Scientist: A phenylalanine flanked by two arginines sits in a loop at the site on our target, a bacterial HD domain-containing protein. The binder is a nanobody, and numbering runs sequentially along each chain.

Target: MTKEVFTQLNNILIEYCSESIHDMLHVYRVLSFALDIAQNEKEIVDMDILITATLLHDIAREEERLDPSVCHAKRGAELSEKILGEFSYTSVQISHVQECIRTHRFRGMERPESIEAKILFDADKLDATGCIGIARTLMYKGIIGEPLYSFDMDSLAIDYDSPSFIREYNCKLSKIVQQLYTKRALELWEMRNSHAHKFYEELLFEIQEISVLKNFREKLD

Starting nanobody: QVQLVESGGGMVQPGGSLRLSCAASGFTFSNYDMSWVRRAPGKGPEWVSTITAGKGSTSYADSVKGRFTISRDNAKNTLYLQMNSLKPEDTALYYCTAEDPNDISALPGHDDHWGQGTQVTVSS

The predicted pose of the binder on its target:
């Protein structure tokens, strides 16, 4: 990929993410993961496809935020066709970028098939791991008003069933490894997971300290 | 394809009641956590209530607790929100959302399925 093409794609990213620096910074972290995975991949990776798809994969996020019935993966693939029509990419290359973008969140029936699509999928999932994954998840829960944790005051135990960060971690974040395609992504997950798991265990311990109220309540008659 | 269609919105005076419905299709409704999320004018999304797939456990935002009741009918693939004692601050576009609690591909930010919303307006 030439510096000129990268600069043009990066300017498009900046334009579509103008309402959220967090969306733009997420894309750069995903690109960093994608480059690492590609460098360690045994298969030949088309770097033009991978970098292009990565820079464009979330361009429909603002549209999805304004209209939550929009799927940013499907809409981003549609937009990328129009955008890449201004570039010297072939129709085969454009379709390949569209596959990567359409399948990056693995929702419903569409799964990544090419190595470039699998790398983007893994790179995107890795941004939900480690310390940044915890922090991003907590920030989102805070924005929408879902609780940090749920606690049953009758049984003095954590409620793992109600929506919370604790439920999100237990049901989803801790299981990201089961979705990863590439060997390098698994290695990166292992290095990042120790921090996230430690945070989760310490949080559970601090929440469970509420149970001291059992002795207090028993003293109330 | 997955579809969520909300209905039952409208205009109501403060202290009034409304019942929202959400018709679901294109997935196994009983396997999904169902939620109501609202968006007031000029504001971001606010979680209102959830009813889980398994036990059917219900939870509510503090702002609606005691006034709103979430329920589901798995035989009819329909989610409900009974809204009582409505206040002007409840004015919003109300969305039905669906999430498979065992689908580990949706991270972070709810990558849930969303309907188009139904408008609730509480005005004096």
């Amino acid at each position: 990929m030439t510096k000129e093409v990268f600069t043009q794609l990066n300017n498009i990213l900046i334009e579509y993410c103008s309402e959220s620096i967090h969306d733009m910074l997420h894309v750069y972290r995903v690109l960093s993961f994608a480059l690492d995975i590609a460098q360690n991949e045994k298969e030949i990776v088309d770097m033009d496809i991978l970098i292009t798809a990565t820079l464009l994969h979330d361009i429909a996020r603002e549209e999805e935020r304004l209209d939550p019935s929009v799927c940013h993966a499907k809409r981003g693939a549609e937009l990328s066709e129009k955008i890449l029509g201004e570039f010297s990419y072939t129709s085969v290359q454009i379709s390949h970028v569209q596959e990567c973008i359409r399948t990056h969140r693995f929702r419903g029936m569409e799964r990544p098939e090419s190595i470039e699509a699998k790398i983007l999928f893994d790179a995107d999932k890795l941004d939900a791991t480690g310390c940044i994954g915890i922090a991003r998840t907590l920030m989102y829960k805070g924005i929408i008003g879902e609780p940090l944790y749920s606690f049953d005051m009758d049984s003095l135990a954590i409620d793992y069933d109600s929506p919370s960060f604790i439920r999100e971690y237990n049901c989803k974040l801790s299981k990201i490894v089961q979705q990863l395609y590439t060997k390098r992504a698994l290695e990166l997950w292992e290095m990042r997971n120790s921090h996230a798991h430690k945070f989760y265990e310490e949080l559970l311990f601090e929440i469970q300290e509420i149970s001291v109220l059992k002795n207090f309540r028993e003293k109330l008659d | 394809q997955v579809q969520l269609v909300e209905s039952g919105g409208g205009m109501v005076q403060p202290g009034g009641s409304l019942r929202l419905s959400c018709a679901a299709s294109g997935f196994t409704f009983s396997n999904y956590d169902m939620s109501w999320v609202r968006r007031a004018p000029g504001k971001g999304p606010e979680w209102v209530s959830t009813i889980t797939a398994g036990k059917g456990s219900t939870s509510y935002a503090d702002s609606v607790k005691g006034r709103f009741t979430i329920s589901r009918d798995n035989a009819k693939n329909t989610l409900y929100l009974q809204m009582n004692s409505l206040k002007p601050e409840d004015t919003a576009l109300y969305y039905c959302t669906a999430e498979d609690p065992n689908d580990i591909s949706a991270l972070p930010g709810h990558d849930d399925h969303w309907g188009q919303g139904t408008q609730v307006t509480v005005s004096s």

Colleague: The structures and binding outcomes are all computational estimates, and none has been measured. Each round is compared with the parent, the best design up to that point.

Scientist: What does p.Pro101Glu/p.Gly109Ile do in the binder's CDR3?

Colleague: It is predicted to impair binding severely. In the parent, Pro101 grazes the target's Arg167, Cys171 and Lys172, and Gly109 brushes its Tyr140. The mutant cannot be placed reliably. Isoleucine may crowd the loop, or losing proline may loosen it, but the two effects cannot be separated.

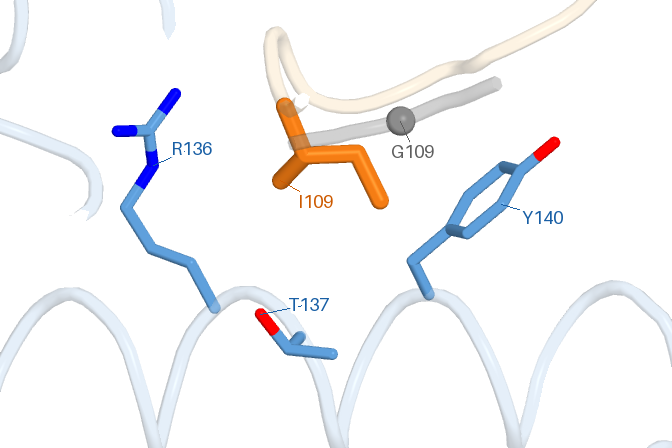
The p.Gly109Ile site, with the old residue gray, the new one orange, and target Arg136, Thr137 and Tyr140 blue. Dashes in these pictures mark polar contacts in a single prediction; the discussion ignores those that don't recur across predictions.

Scientist: And p.His110Tyr, in the same loop?

Colleague: That ranks lower. His110 has no consistent target contact in the parent, and the tyrosine version has no dependable pose, so the contacts don't explain the loss.

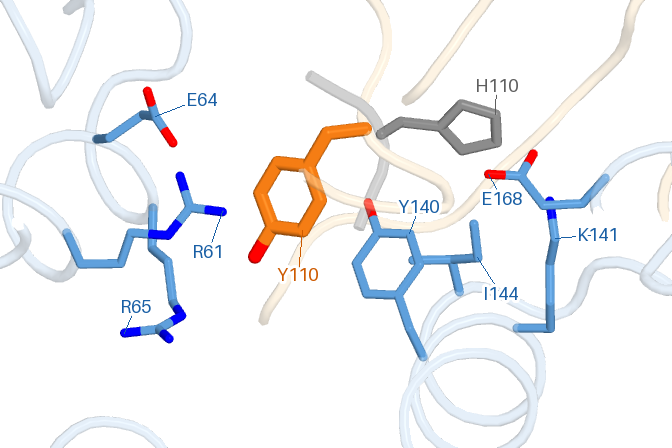
The p.His110Tyr mutation, with target residues including Arg61, Tyr140 and Glu168.

Scientist: What about p.Thr52Ala in CDR2?

Colleague: Predicted binding is about the same, so the parent stays. Threonine lightly touches the target's Asp161 and Arg167, and alanine also skims Ser162 and Pro163. The threonine hydroxyl seems dispensable in this parent.

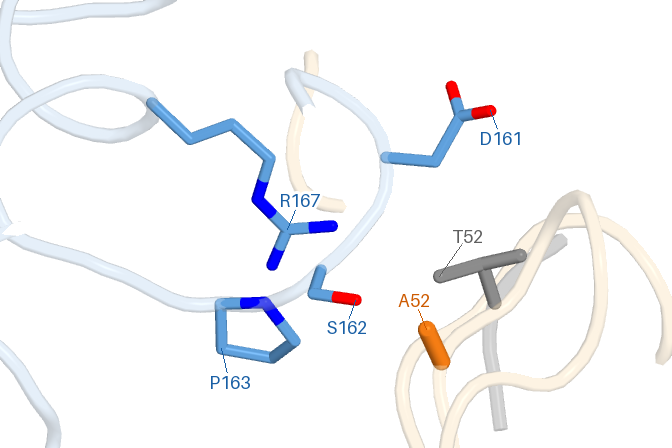
The p.Thr52Ala mutation beside target Asp161, Ser162, Pro163 and Arg167.

Scientist: How does p.Ser59Gly fare, also in CDR2?

Colleague: It is predicted to improve binding and becomes the parent. Serine grazes the target's Ser162 and Pro163, and glycine only Pro163. Nearby, binder Thr52 now rests against target Arg167 and binder Ser57 against target Asp161, although framework contacts with target Arg65 and Pro68 drop out. Removing the side chain may let CDR2 settle closer.

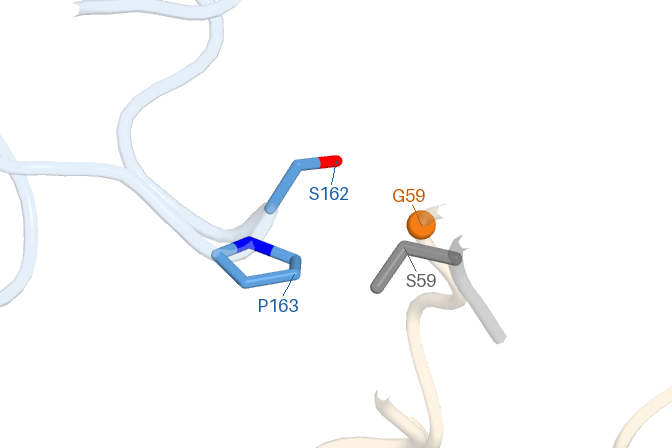
The p.Ser59Gly mutation next to target Ser162 and Pro163.

Scientist: What comes of p.Thr52Ser/p.Asp112Gly, spanning CDR2 and CDR3?

Colleague: The predicted effect is negative. Position 52 trades packing against target Arg167 for a hydrogen bond to target Asp161, which loses its salt bridge with binder Lys55. Asp112 only brushes the target's Arg107 and Tyr140, and glycine keeps just the Arg107 touch. Either mutation could be responsible.

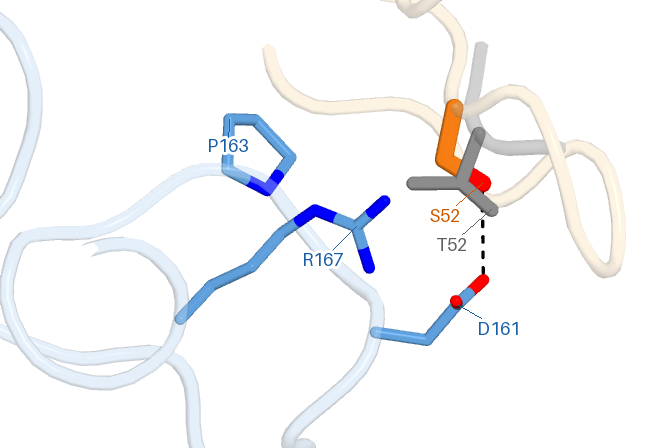
The p.Thr52Ser mutation with target Asp161, Pro163 and Arg167.

Scientist: And p.Asp100Ser in CDR3?

Colleague: This is expected to be a weaker binder, so the parent keeps aspartate. Both residues hydrogen-bond to target Lys172 through their backbone, which leaves the drop unexplained.

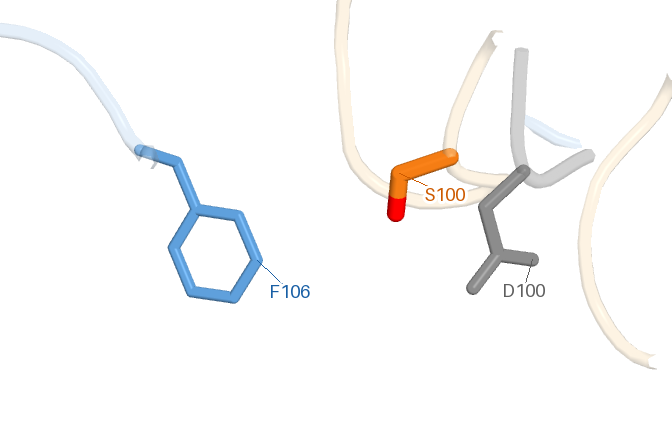
The p.Asp100Ser mutation, drawn with target Phe106.

Scientist: What happens with p.Glu99Thr/p.Asp111Lys, both in CDR3?

Colleague: It ranks far higher, and both mutations are carried forward. Glu99 forms a salt bridge with target Lys172 but lies close to the like-charged target Glu168. The smaller, neutral threonine just grazes Lys172, and Glu168 gains a hydrogen bond with the backbone of binder Gly109. At 111, aspartate's salt bridge to target Arg105 and backbone bond to target Arg107 give way to a lysine salt bridge with target Glu146. Relieved repulsion and the new charge pair may both help, but neither mutation is tested alone.

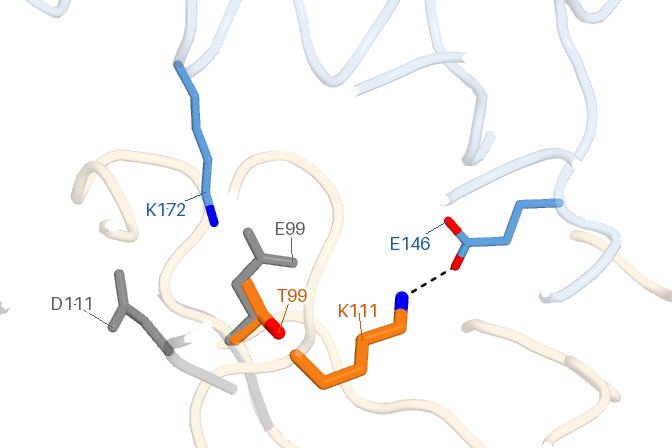
The p.Glu99Thr/p.Asp111Lys pair with target Glu146 and Lys172, the old binder overlaid on the new pose.

Scientist: What does p.Asp100Ser do on this parent?

Colleague: Here the predicted effect is positive, and serine joins the parent. The backbone bond to target Lys172 persists. The binder's Val2, Thr52 and Asp103 gain packing against the target's Met109, Pro163 and Phe106 respectively, while its Ile104 and Ser105 give up some contact with target Gln179 and Lys125. Since the same mutation ranks lower alongside Glu99 and Asp111, its effect probably depends on the charge or shape of the surrounding loop.

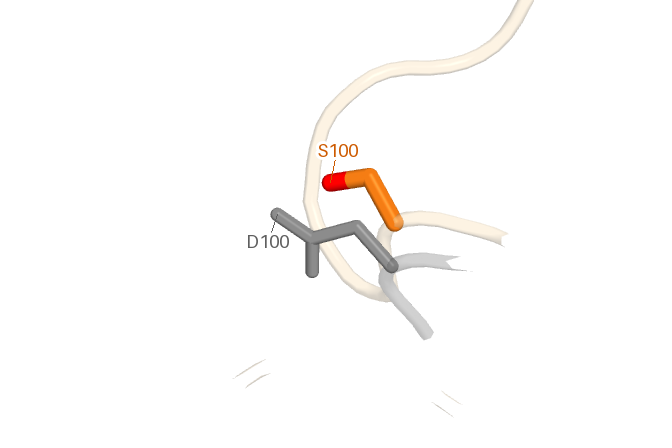
The p.Asp100Ser mutation, with no target residue near enough to draw.

Scientist: How about p.Pro101Lys, next door?

Colleague: The predicted effect is neutral, and proline stays. Its light touches on target Cys171 and Lys172 are replaced by a positive charge near target Arg167, and binder Ser100 loses its bond to Lys172. Both changes look unfavorable, so the contacts don't account for the tolerance.

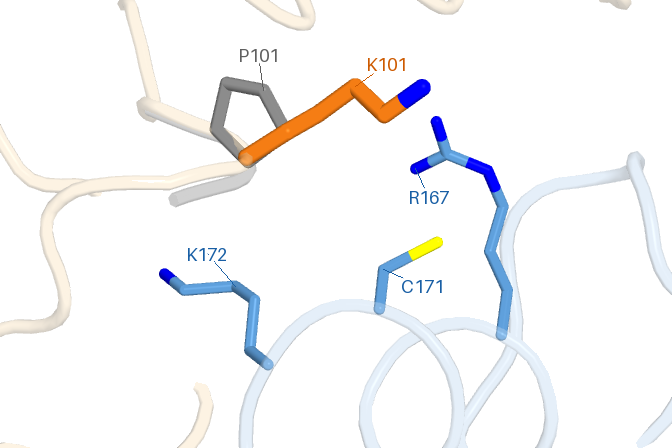
The p.Pro101Lys mutation near target Arg167, Cys171 and Lys172.

Scientist: And p.Asp112Leu?

Colleague: It is expected to be a much weaker binder. In this parent, Asp112 lies against target Phe106 and bonds through its backbone to target Arg105. Leucine makes no lasting contact, the pose shifts, and binder Val2 and Asp103 lose their packing on that same target loop. Aspartate's charge plausibly suits this arginine-bearing loop and helps position CDR3, which a hydrophobic side chain may fail to do.

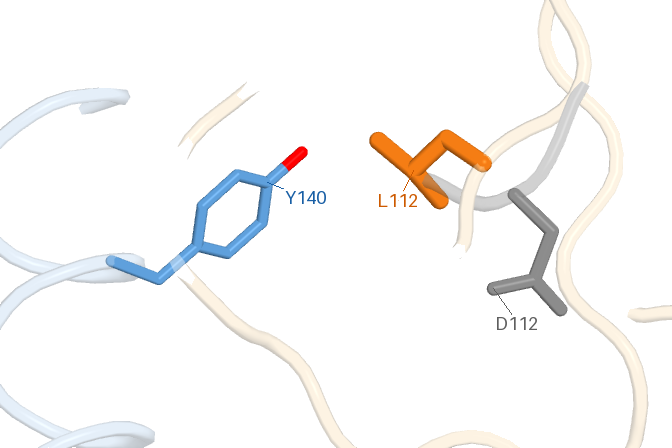
The p.Asp112Leu mutation with target Tyr140, the old binder overlaid on the new pose.

Scientist: Where does p.Pro101Tyr/p.Leu107Asn rank?

Colleague: About level with the parent, so neither is kept. Tyrosine presses against target Cys171 and Lys172, which proline only skims. Leu107 packs against target Arg61 and His72, whereas the polar asparagine merely brushes them. A gain may offset a loss, or both CDR3 changes may matter little.

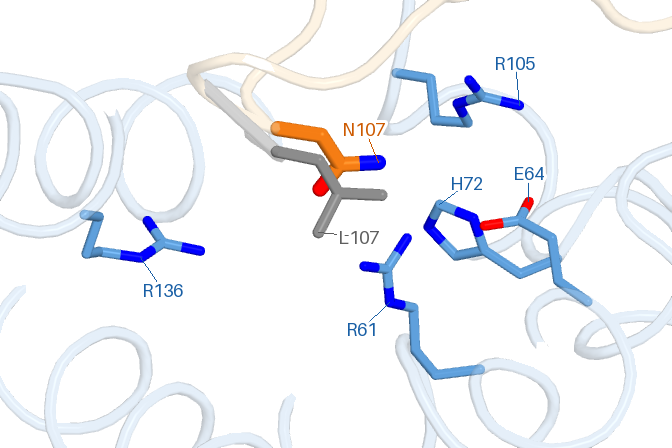
The p.Leu107Asn mutation among target Arg61, Glu64, His72, Arg105 and Arg136.

Scientist: What is the effect of p.Ile104Lys, midway along CDR3?

Colleague: It is predicted to impair binding sharply. Isoleucine nestles against the target's helical Lys172 and Ile176, with backbone hydrogen bonds to target Lys125 and Gln179. Lysine instead bonds to target Gln178 and leans on Gln179, while binder Asp103 loses contacts with target Phe106 and Arg107. A positive charge probably fits poorly on a hydrophobic patch bordered by lysines.

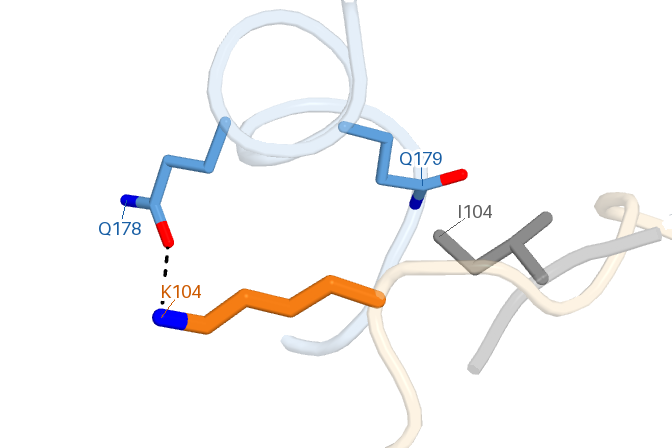
The p.Ile104Lys mutation with target Gln178 and Gln179, the old binder overlaid on the new pose.

Scientist: And p.Ser57Tyr/p.Asn102Leu, in CDR2 and CDR3?

Colleague: Predicted binding hardly changes, and the parent stands. Tyrosine rests on target Asp161 as serine does, and position 102 goes from grazing target Gln179 to bonding with it through the backbone. Binder Lys55 loses its packing and salt bridge with Asp161, which may cancel any gain.

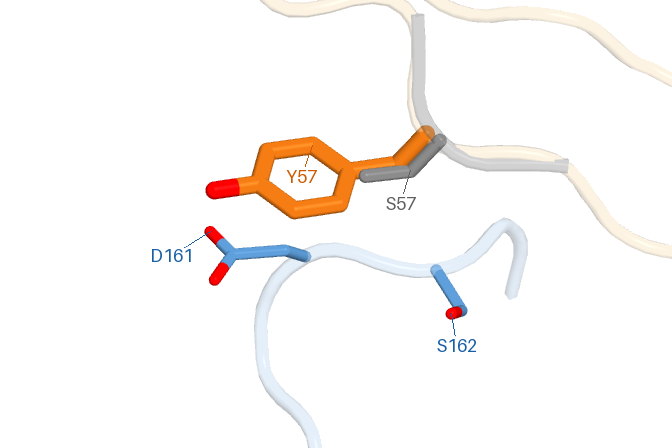
The p.Ser57Tyr mutation beside target Asp161 and Ser162.

Scientist: What does p.Thr99Phe do?

Colleague: It ranks far lower. The ring packs against target Glu168 and Lys172, where threonine only grazes the lysine. Further along CDR3, however, Ala106 loses its contacts with target Asp124 and Arg136, and Leu107 its packing on target His72. The added bulk seems to dislodge the rest of the loop.

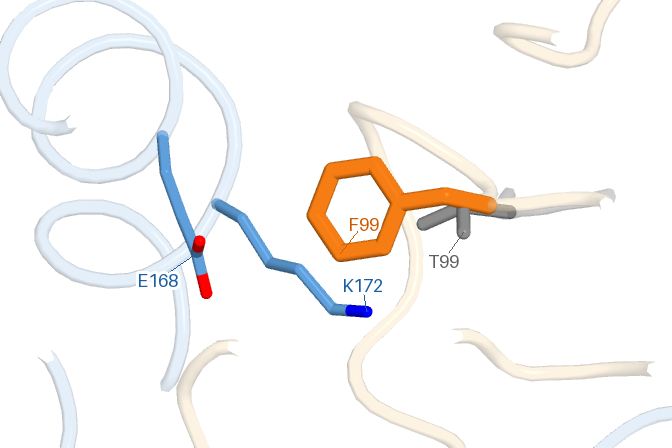
The p.Thr99Phe mutation against target Glu168 and Lys172.

Scientist: Which design comes out best overall?

Colleague: The one carrying p.Ser59Gly/p.Glu99Thr/p.Asp100Ser/p.Asp111Lys. It is expected to be a far stronger binder than the start, and its interface is modelled with confidence.

Final nanobody: QVQLVESGGGMVQPGGSLRLSCAASGFTFSNYDMSWVRRAPGKGPEWVSTITAGKGSTGYADSVKGRFTISRDNAKNTLYLQMNSLKPEDTALYYCTATSPNDISALPGHKDHWGQGTQVTVSS

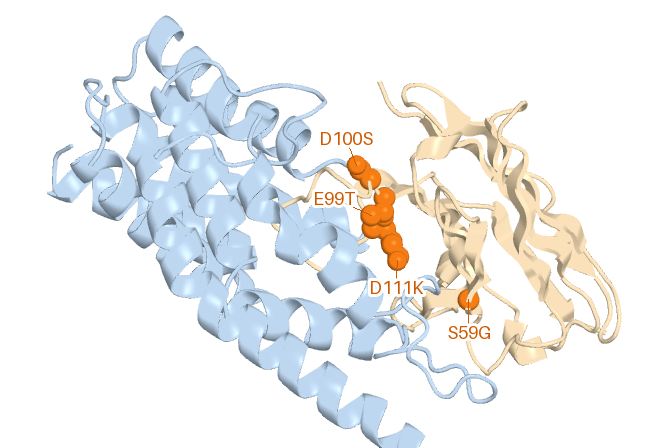
The whole final complex, with the target pale blue, the binder pale orange and the side chains that differ from the start as orange spheres.

Scientist: So what does this target want from a binder?

Colleague: The predictions favor an interface carried mainly by CDR3, with hydrophobic Ile104 against target Lys172 and Ile176, and acidic Asp112 by target Arg105 and Phe106. They favor a small neutral residue at 99 together with a lysine at 111 that reaches target Glu146, and serine at 100 once that pair is present. In CDR2 they prefer glycine at 59, beside target Pro163. Framework Trp47 lies along target Ile144 to Pro147, though no round tests it.

They disfavor lysine at 104, leucine at 112 and a bulky ring at 99, as well as tyrosine at 110 and the Glu101/Ile109 pair in the starting design. An extra local contact appears to be worth little if it unseats the rest of CDR3.